Side-chain replacements in an antibody Fv modelled against ribosomal protein uL29

The target is large ribosomal subunit protein uL29 from Bacteroidota: MKASVVREMTTQEIKEQLEELKLTYSKTKMGHTISPLENPLELKKARKNIARLSTELRSRQLTSEQQ

The starting Fv, numbered sequentially along each chain, is: VH: QVQLQESGPGLVKPSETLSLTCTVSGGSMGDDLWSWIRQPPGKGLEWIGYIIDSGSADYNPSLKSRVTISVDTAKNQFSLNLNSVTAADTAVYYCAREPLREDSDGDYFILEVVWGQGTPVTVSS VL: DIVMTQSPLSLPVTPGEPASMSCRSSQSLVDSDGDNELDWYLQKPGQSPQLLIYLASNRASGVSDRFSGSGSGTNFTLKISRVEAEDVGVYYCMQSLQDPLTFGPGTKVDIK

Predicted starting complex, target first:
Amino acid sequence: MKASVVREMTTQEIKEQLEELKLTYSKTKMGHTISPLENPLELKKARKNIARLSTELRSRQLTSEQQ
Amino acid sequence: QVQLQESGPGLVKPSETLSLTCTVSGGSMGDDLWSWIRQPPGKGLEWIGYIIDSGSADYNPSLKSRVTISVDTAKNQFSLNLNSVTAADTAVYYCAREPLREDSDGDYFILEVVWGQGTPVTVSS
Amino acid sequence: DIVMTQSPLSLPVTPGEPASMSCRSSQSLVDSDGDNELDWYLQKPGQSPQLLIYLASNRASGVSDRFSGSGSGTNFTLKISRVEAEDVGVYYCMQSLQDPLTFGPGTKVDIK
């Protein structure tokens, strides 16, 4: 998902996507533990996605709290 | 605050095995990718491989026949073994960690990439 | 292997002015999600590398907003809006699309 798409998402859409990404990340890591045939780059990408959505969500929270 | 420190011999003879250990302090090893990277003198960075806490590892194909990365989560350490070294393996060796750090509520996540200081290794007779 | 190239290899800068550098890949870095798997690192003199930008345009935590990344596919740019003395070092791009992870040769940024 492109960074410009994240900025166009509603805060609720970001929250929902973040919850889905966290769940997918947990399942992917469990798959690596049980069957180490998965590409660990999937874990790296999942972390990047969680981080950029979380950063945007936090930025919106800080702006709202300042108002 | 997570810190990484490489340790091992700075001089290795040709044809022998280079063995390095990375010690992790200030945190545990779960949920992370644990990497080795090297930088030959005057050259750019070269990725060697990474491992996760389950022991699943992935290696640079050019090194795969000679390299093993292992993890010991009880000691908060991961290690690099590179067999049959030559002068071409002379480099500064870095360990690195890519954690996902979260606040106390689990709501705010940041990507934190931490590298060790690097340890110079020379392969020479 | 995906070959990464950078230009210029040496970039003399004047504090207070903007700076720009390029990174090219031998094939597209767009993944199945439509993201560009391109990261930027800075290695300051005598230090280990530090992450500046991930997924082409996202600043890492603690990185000044003077740094910005852009680009897509095979062409990427890192910009510094106002250079400071602490920005001196070697800037590496790295692709994370596929193994082996590969770095560019670096752009050495130095004060004129």

All structures here are predicted, and every binding outcome is computed from them rather than measured.

Trial 1 combines VH Pro99Glu, Asp107Glu and Tyr108His in CDR-H3. Pro99 has no consistent target contact, Asp107 grazes target Lys22 and Ser54, and Tyr108 rests against target Arg58. Once these replacements are made, the binder is predicted to grip the target more tightly than the starting sequence does. Glu99 brushes target Arg47, Glu107 stays near Ser54, and His108 keeps the Arg58 contact. Added negative charge may suit this basic surface, but no single replacement can be credited. All three enter the parent sequence, on which the next trial builds.

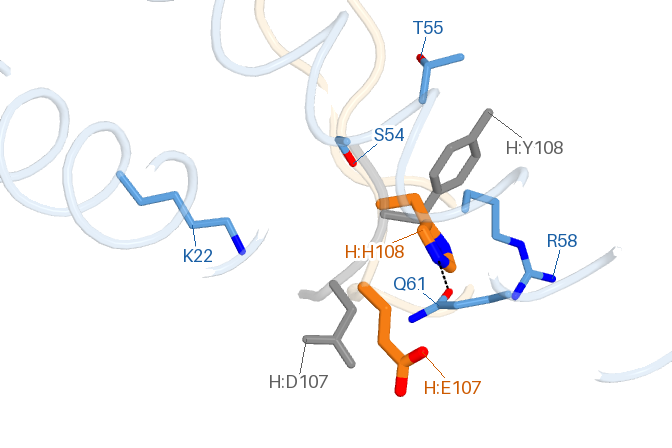
VH Tyr108His and Asp107Glu near target Lys22, Ser54, Thr55 and Arg58, with old side chains gray, new ones orange and target residues blue. Dashes in these pictures mark polar contacts in a single prediction; only those that persist from model to model count as bonds in the text.

Trial 2 makes VL Asn58Thr in CDR-L2, where asparagine lies against target Arg52. With threonine, the binder is expected to bind less tightly. Thr58 still meets Arg52, but VL Tyr54 loses its packing against that arginine, so the branched side chain may disturb a shared contact. Asn58 stays.

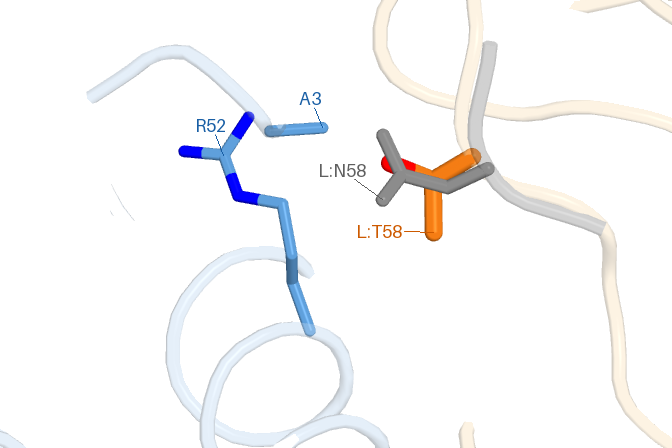
VL Asn58Thr with target Ala3 and Arg52.

Trial 3 makes VL Leu101Ala in CDR-L3, where leucine lightly contacts target Leu41 and Lys44. Modelled against the target, this variant shows a loss in affinity. Ala101 makes no lasting contact, although VH Ile52 gains one with target His32. Even light nonpolar cover from leucine appears useful, and it is retained.

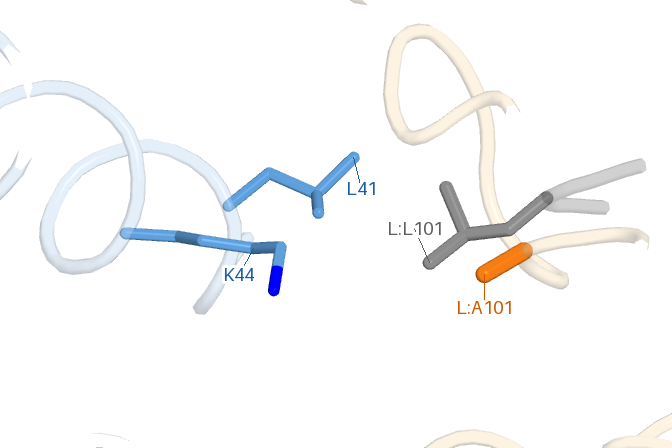
VL Leu101Ala with target Leu41 and Lys44.

Trial 4 pairs VH Leu33Gln in CDR-H1 with VH Glu99Asp. Leu33 lies along target Lys44, and Glu99 just reaches target Arg47. Together they tend to worsen predicted binding severely. No reliable bound arrangement emerges, so new contacts cannot be read. Losing nonpolar contact with the lysine's hydrocarbon stem, shortening the acid, or both could be responsible. Neither is kept.

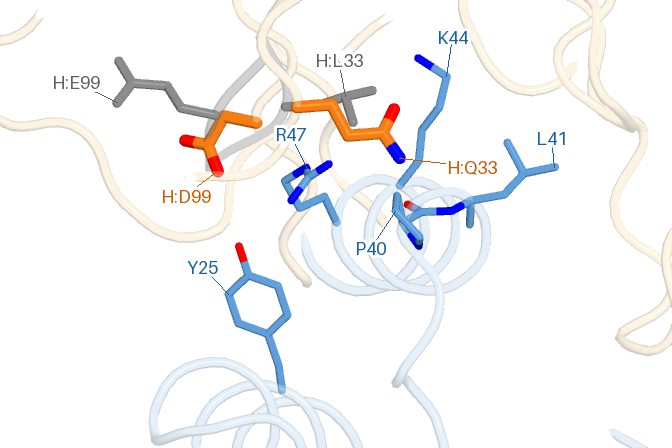
VH Leu33Gln and Glu99Asp, laid onto the earlier design's pose, with target Tyr25, Pro40, Leu41, Lys44 and Arg47.

Trial 5 makes VL Asp35Ser in CDR-L1, where aspartate forms a salt bridge with target Arg52. Once it is made, the modelled binder grips about as tightly as the parent sequence does. Ser35 hydrogen-bonds to Arg52 and the target Met1 backbone. VL Asp31 and Asp33 gain contacts with target Lys45, Met1 and Asn49, while VH Glu98 loses its salt bridge to target Arg47. Gains and losses seem to cancel, and the parent sequence is unchanged.

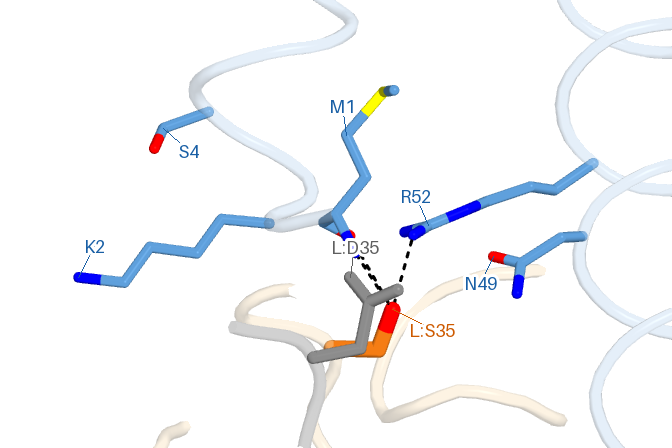
VL Asp35Ser with target Met1, Lys2, Asn49 and Arg52.

Trial 6 makes VL Leu55Tyr in CDR-L2, where leucine sits against target Lys48 and Arg52. With tyrosine, the binder is expected to bind less tightly. The pose shifts, Tyr55 keeps only Lys48, and VL Tyr54 also loses its packing with Arg52. The ring is probably too bulky for this site, so Leu55 remains.

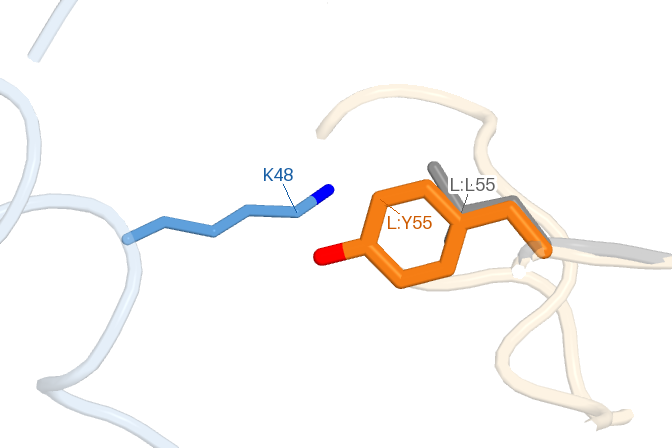
VL Leu55Tyr with target Lys48, the old binder laid onto the new pose.

Trial 7 combines VL Ser96Asp and Asp99Phe in CDR-L3. Ser96 contacts target Lys44 and hydrogen-bonds to target Lys48, while Asp99 skims target Leu41. The variant shows essentially no change in computed affinity. Asp96 forms salt bridges with both lysines, Phe99 covers target Pro40 and Leu41, and VH Leu33 also reaches Pro40. These added contacts do not explain the flat result, though the cost of stripping water from charged groups may offset them. Neither replacement is carried forward.

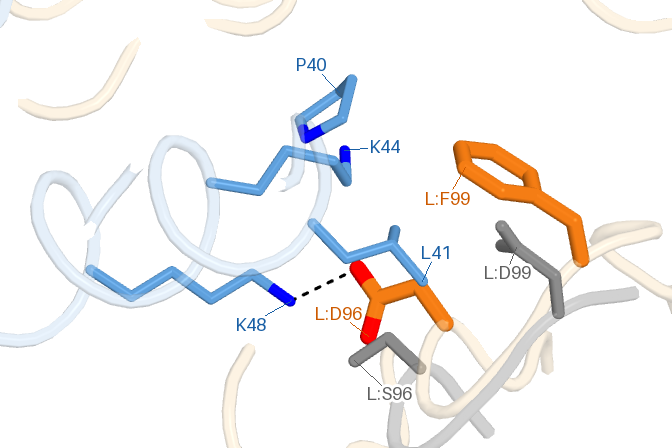
VL Ser96Asp and Asp99Phe with target Pro40, Leu41, Lys44 and Lys48.

Trial 8 makes VH Leu111Pro in CDR-H3, where leucine leans on target Arg47. This replacement tends to worsen predicted binding sharply, and the model finds no dependable placement for the binder. Proline removes the long nonpolar side chain and restricts the backbone, which may distort the loop. Leu111 is kept.

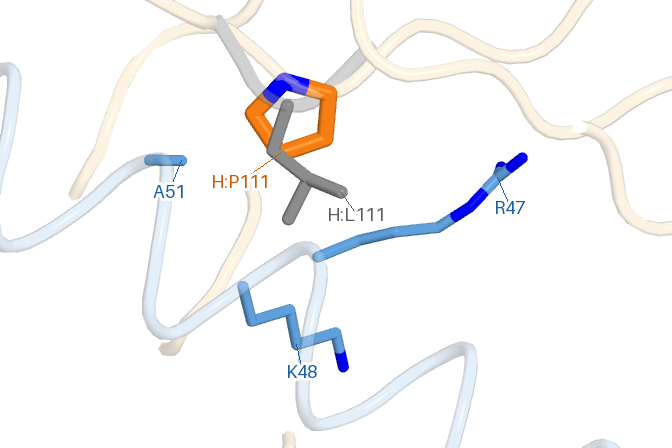
VH Leu111Pro with target Arg47, Lys48 and Ala51.

Trial 9 combines VH Phe109Leu in CDR-H3 with VL Asp35Ser. Phe109 contacts target Lys22, Ile50 and Ser54 and hydrogen-bonds to Ser54 through its backbone, while Asp35 pairs with target Arg52. Once both are made, the binder is predicted to grip more tightly than the parent sequence does. Leu109 retains only the backbone bond, and Ser35 makes glancing contacts. VH Asp105 gains a salt bridge to target Arg58, and VL Asp31 and Asp33 gain contacts with target Lys45 and Met1. Because Asp35Ser alone is neutral, the benefit probably involves Leu109, alone or together with Ser35, perhaps by letting CDR-H3 settle differently. Both join the parent sequence.

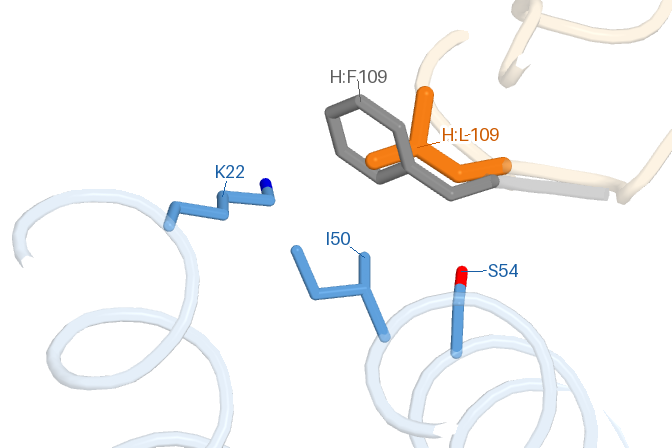
VH Phe109Leu with target Lys22, Ile50 and Ser54.

Trial 10 makes VH Asp58Ser in CDR-H2, where aspartate touches target Pro40. With serine, the binder is expected to bind about as tightly. Ser58 has no regular target contact, while VH Leu109 picks up target Lys22 and Ile50. The Pro40 contact seems minor or readily compensated. The parent sequence keeps Asp58.

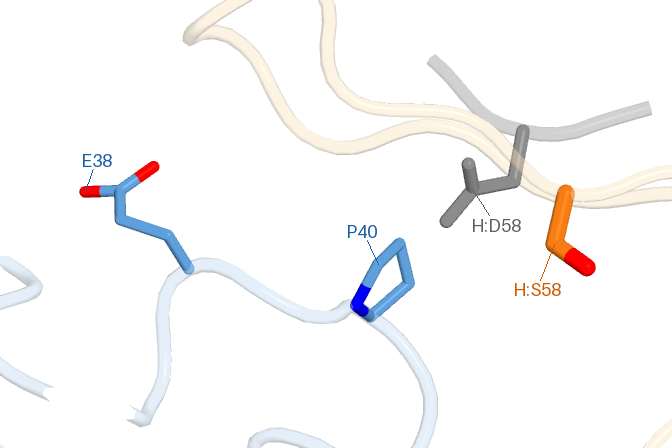
VH Asp58Ser with target Glu38 and Pro40.

Trial 11 makes VH Leu109Ile, at the residue whose backbone hydrogen-bonds to target Ser54. Computed affinity for this variant is about the same. Ile109 preserves the bond and fits against target Lys22, Ile50 and Ser54, while VH Leu100 loses target Ala51. Phenylalanine makes the same contacts as isoleucine, so the amount of packing here seems a poor guide, and either aliphatic residue appears adequate. Leu109 stays.

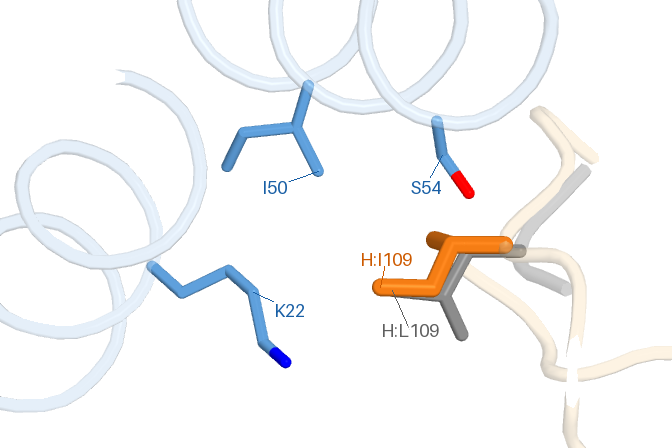
VH Leu109Ile with target Lys22, Ile50 and Ser54.

Trial 12 makes VH Ile52Glu in CDR-H2, where isoleucine nestles against target His32, Pro40 and Leu43. This replacement tends to improve predicted binding. Glu52 keeps the Pro40 and Leu43 contacts and adds salt bridges to target Lys29 and Arg47. Glutamate probably suits this mixed site because its methylene groups maintain the packing while its carboxylate reaches the basic residues. It enters the parent sequence.

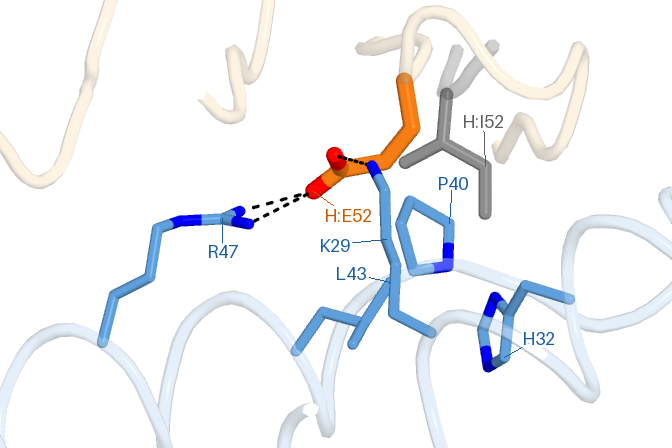
VH Ile52Glu with target Lys29, His32, Pro40, Leu43 and Arg47.

Trial 13 makes VH Ser56Asp in CDR-H2. The serine touches target Pro36 and hydrogen-bonds to target His32 and the backbone of Pro36 and Glu38. Once it is replaced, the modelled binder grips more loosely than the parent sequence does. Asp56 only brushes target Glu38 and Pro40, and VL Tyr54 loses its hold on target Arg52. Unlike serine's hydroxyl, a carboxylate cannot donate hydrogen bonds to backbone carbonyls, and Glu38 may repel it. Ser56 is retained.

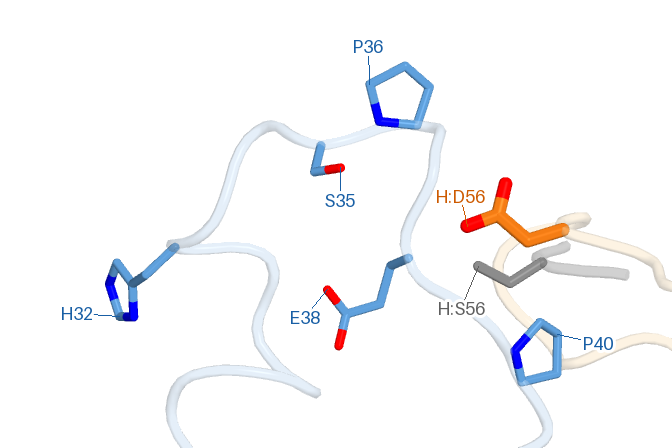
VH Ser56Asp with target His32, Ser35, Pro36, Glu38 and Pro40.

Trial 14 combines VH Ser54Glu with VL Tyr54Ala and Asp99Asn. VH Ser54 grazes target His32, Thr33 and Pro36, and VL Asp99 grazes target Asn39 and Leu41. VL Tyr54, a framework residue, lies across target Lys48, Ala51 and Arg52 and hydrogen-bonds to the Arg52 backbone. With these replacements, the binder is expected to bind far less tightly. All three new residues make only faint contacts, although VH Asp58 gains target Pro40 and VL Leu55 gains a backbone hydrogen bond to Arg52. Removing the tyrosine is a plausible cause, but this trial does not isolate it. None is kept.

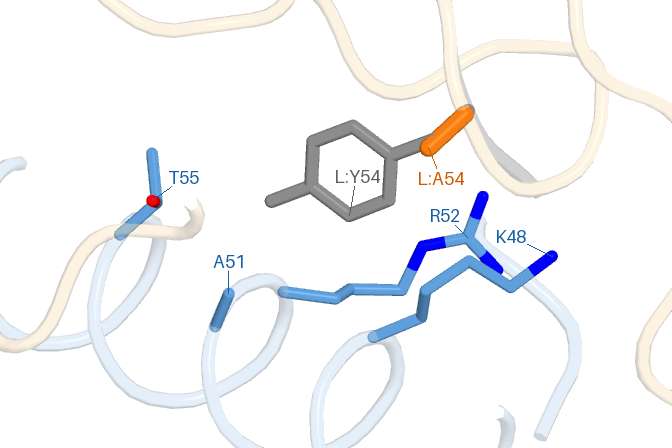
VL Tyr54Ala with target Lys48, Ala51, Arg52 and Thr55.

Trial 15 makes VL Tyr54His alone, exchanging the ring that spans target Lys48, Ala51 and Arg52. The variant shows a large loss in computed affinity. His54 contacts only Lys48, and the hydrogen bond to the Arg52 backbone is gone. The site appears to need tyrosine's larger ring, its hydroxyl or both, which also fits trial 14. Tyr54 remains.

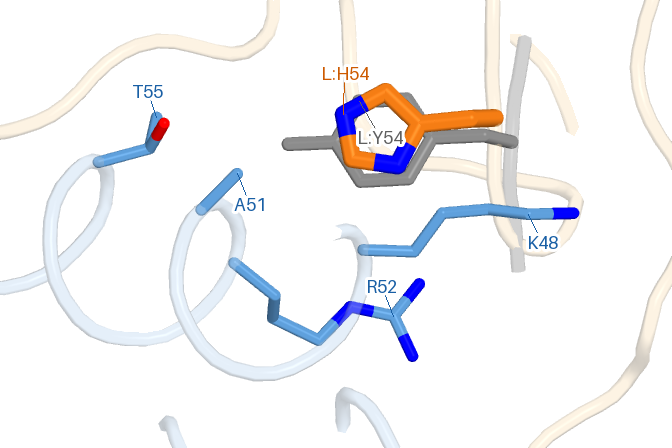
VL Tyr54His with target Lys48, Ala51, Arg52 and Thr55.

Trial 16 makes VH Asp105Leu in CDR-H3, where aspartate lies against target Arg58 and forms a salt bridge with it. This replacement tends to improve predicted binding. Leu105 makes only slight contact with Arg58, and VH Glu107 takes over the salt bridge. Glu107 may be the better-placed partner, though the contacts do not fully explain the gain. Leu105 is carried forward.

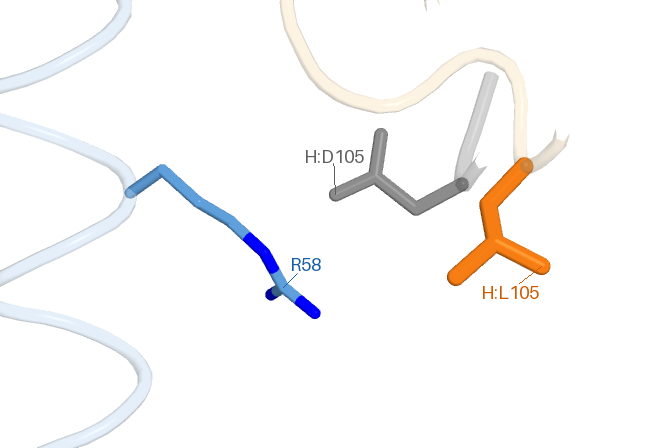
VH Asp105Leu with target Arg58.

The best design overall carries VH Ile52Glu, Pro99Glu, Asp105Leu, Asp107Glu, Tyr108His and Phe109Leu, together with VL Asp35Ser. Its interface is modelled with confidence, and it is predicted to bind far more tightly than the starting Fv. Its sequence is: VH: QVQLQESGPGLVKPSETLSLTCTVSGGSMGDDLWSWIRQPPGKGLEWIGYIEDSGSADYNPSLKSRVTISVDTAKNQFSLNLNSVTAADTAVYYCAREELREDSLGEHLILEVVWGQGTPVTVSS VL: DIVMTQSPLSLPVTPGEPASMSCRSSQSLVDSDGSNELDWYLQKPGQSPQLLIYLASNRASGVSDRFSGSGSGTNFTLKISRVEAEDVGVYYCMQSLQDPLTFGPGTKVDIK

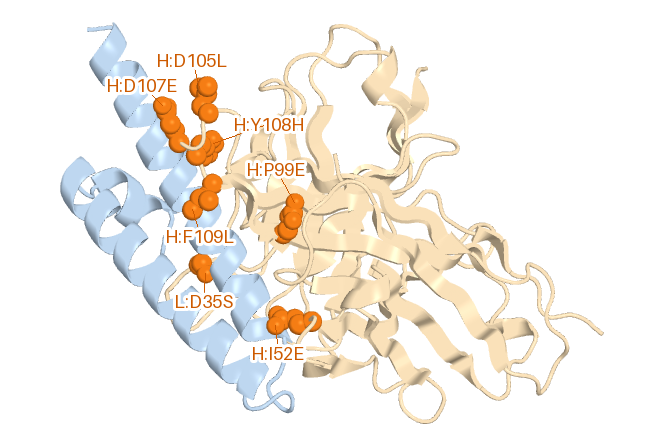
The whole final complex, with the target pale blue, the binder pale orange and side chains that differ from the start as orange spheres.

Against this target, the predictions favor acids placed at specific basic residues. In the final model, VH Asp31 pairs with target Lys29, VH Glu52 with Arg47, VH Glu98 with Lys44, VH Glu107 with Arg58, VL Asp31 with Lys45, and VL Glu37 and Asp39 with Lys48. Of these, only Glu52 is tested alone. More salt bridges are not automatically better, since those at VL 35 and VH 105 are dispensable and the variant adding them at VL 96 gains nothing.

The predictions also favor nonpolar contact along the target's lysine and arginine stems. Around target Lys48 and Arg52, this means tyrosine at VL 54 and leucine at VL 55, supported by asparagine at VL 58. Leucine is also preferred at VL 101, VH 111 and, less certainly, VH 33. Leucine or isoleucine serves at VH 109, whose backbone bonds to target Ser54, and a small hydrogen-bond donor suits VH 56 beside the target's Pro36 loop. The changes to avoid are a smaller side chain at VL 54 or VL 101, a bulky ring at VL 55, threonine at VL 58, proline at VH 111, an acid at VH 56, and the combination of VH Gln33 with VH Asp99.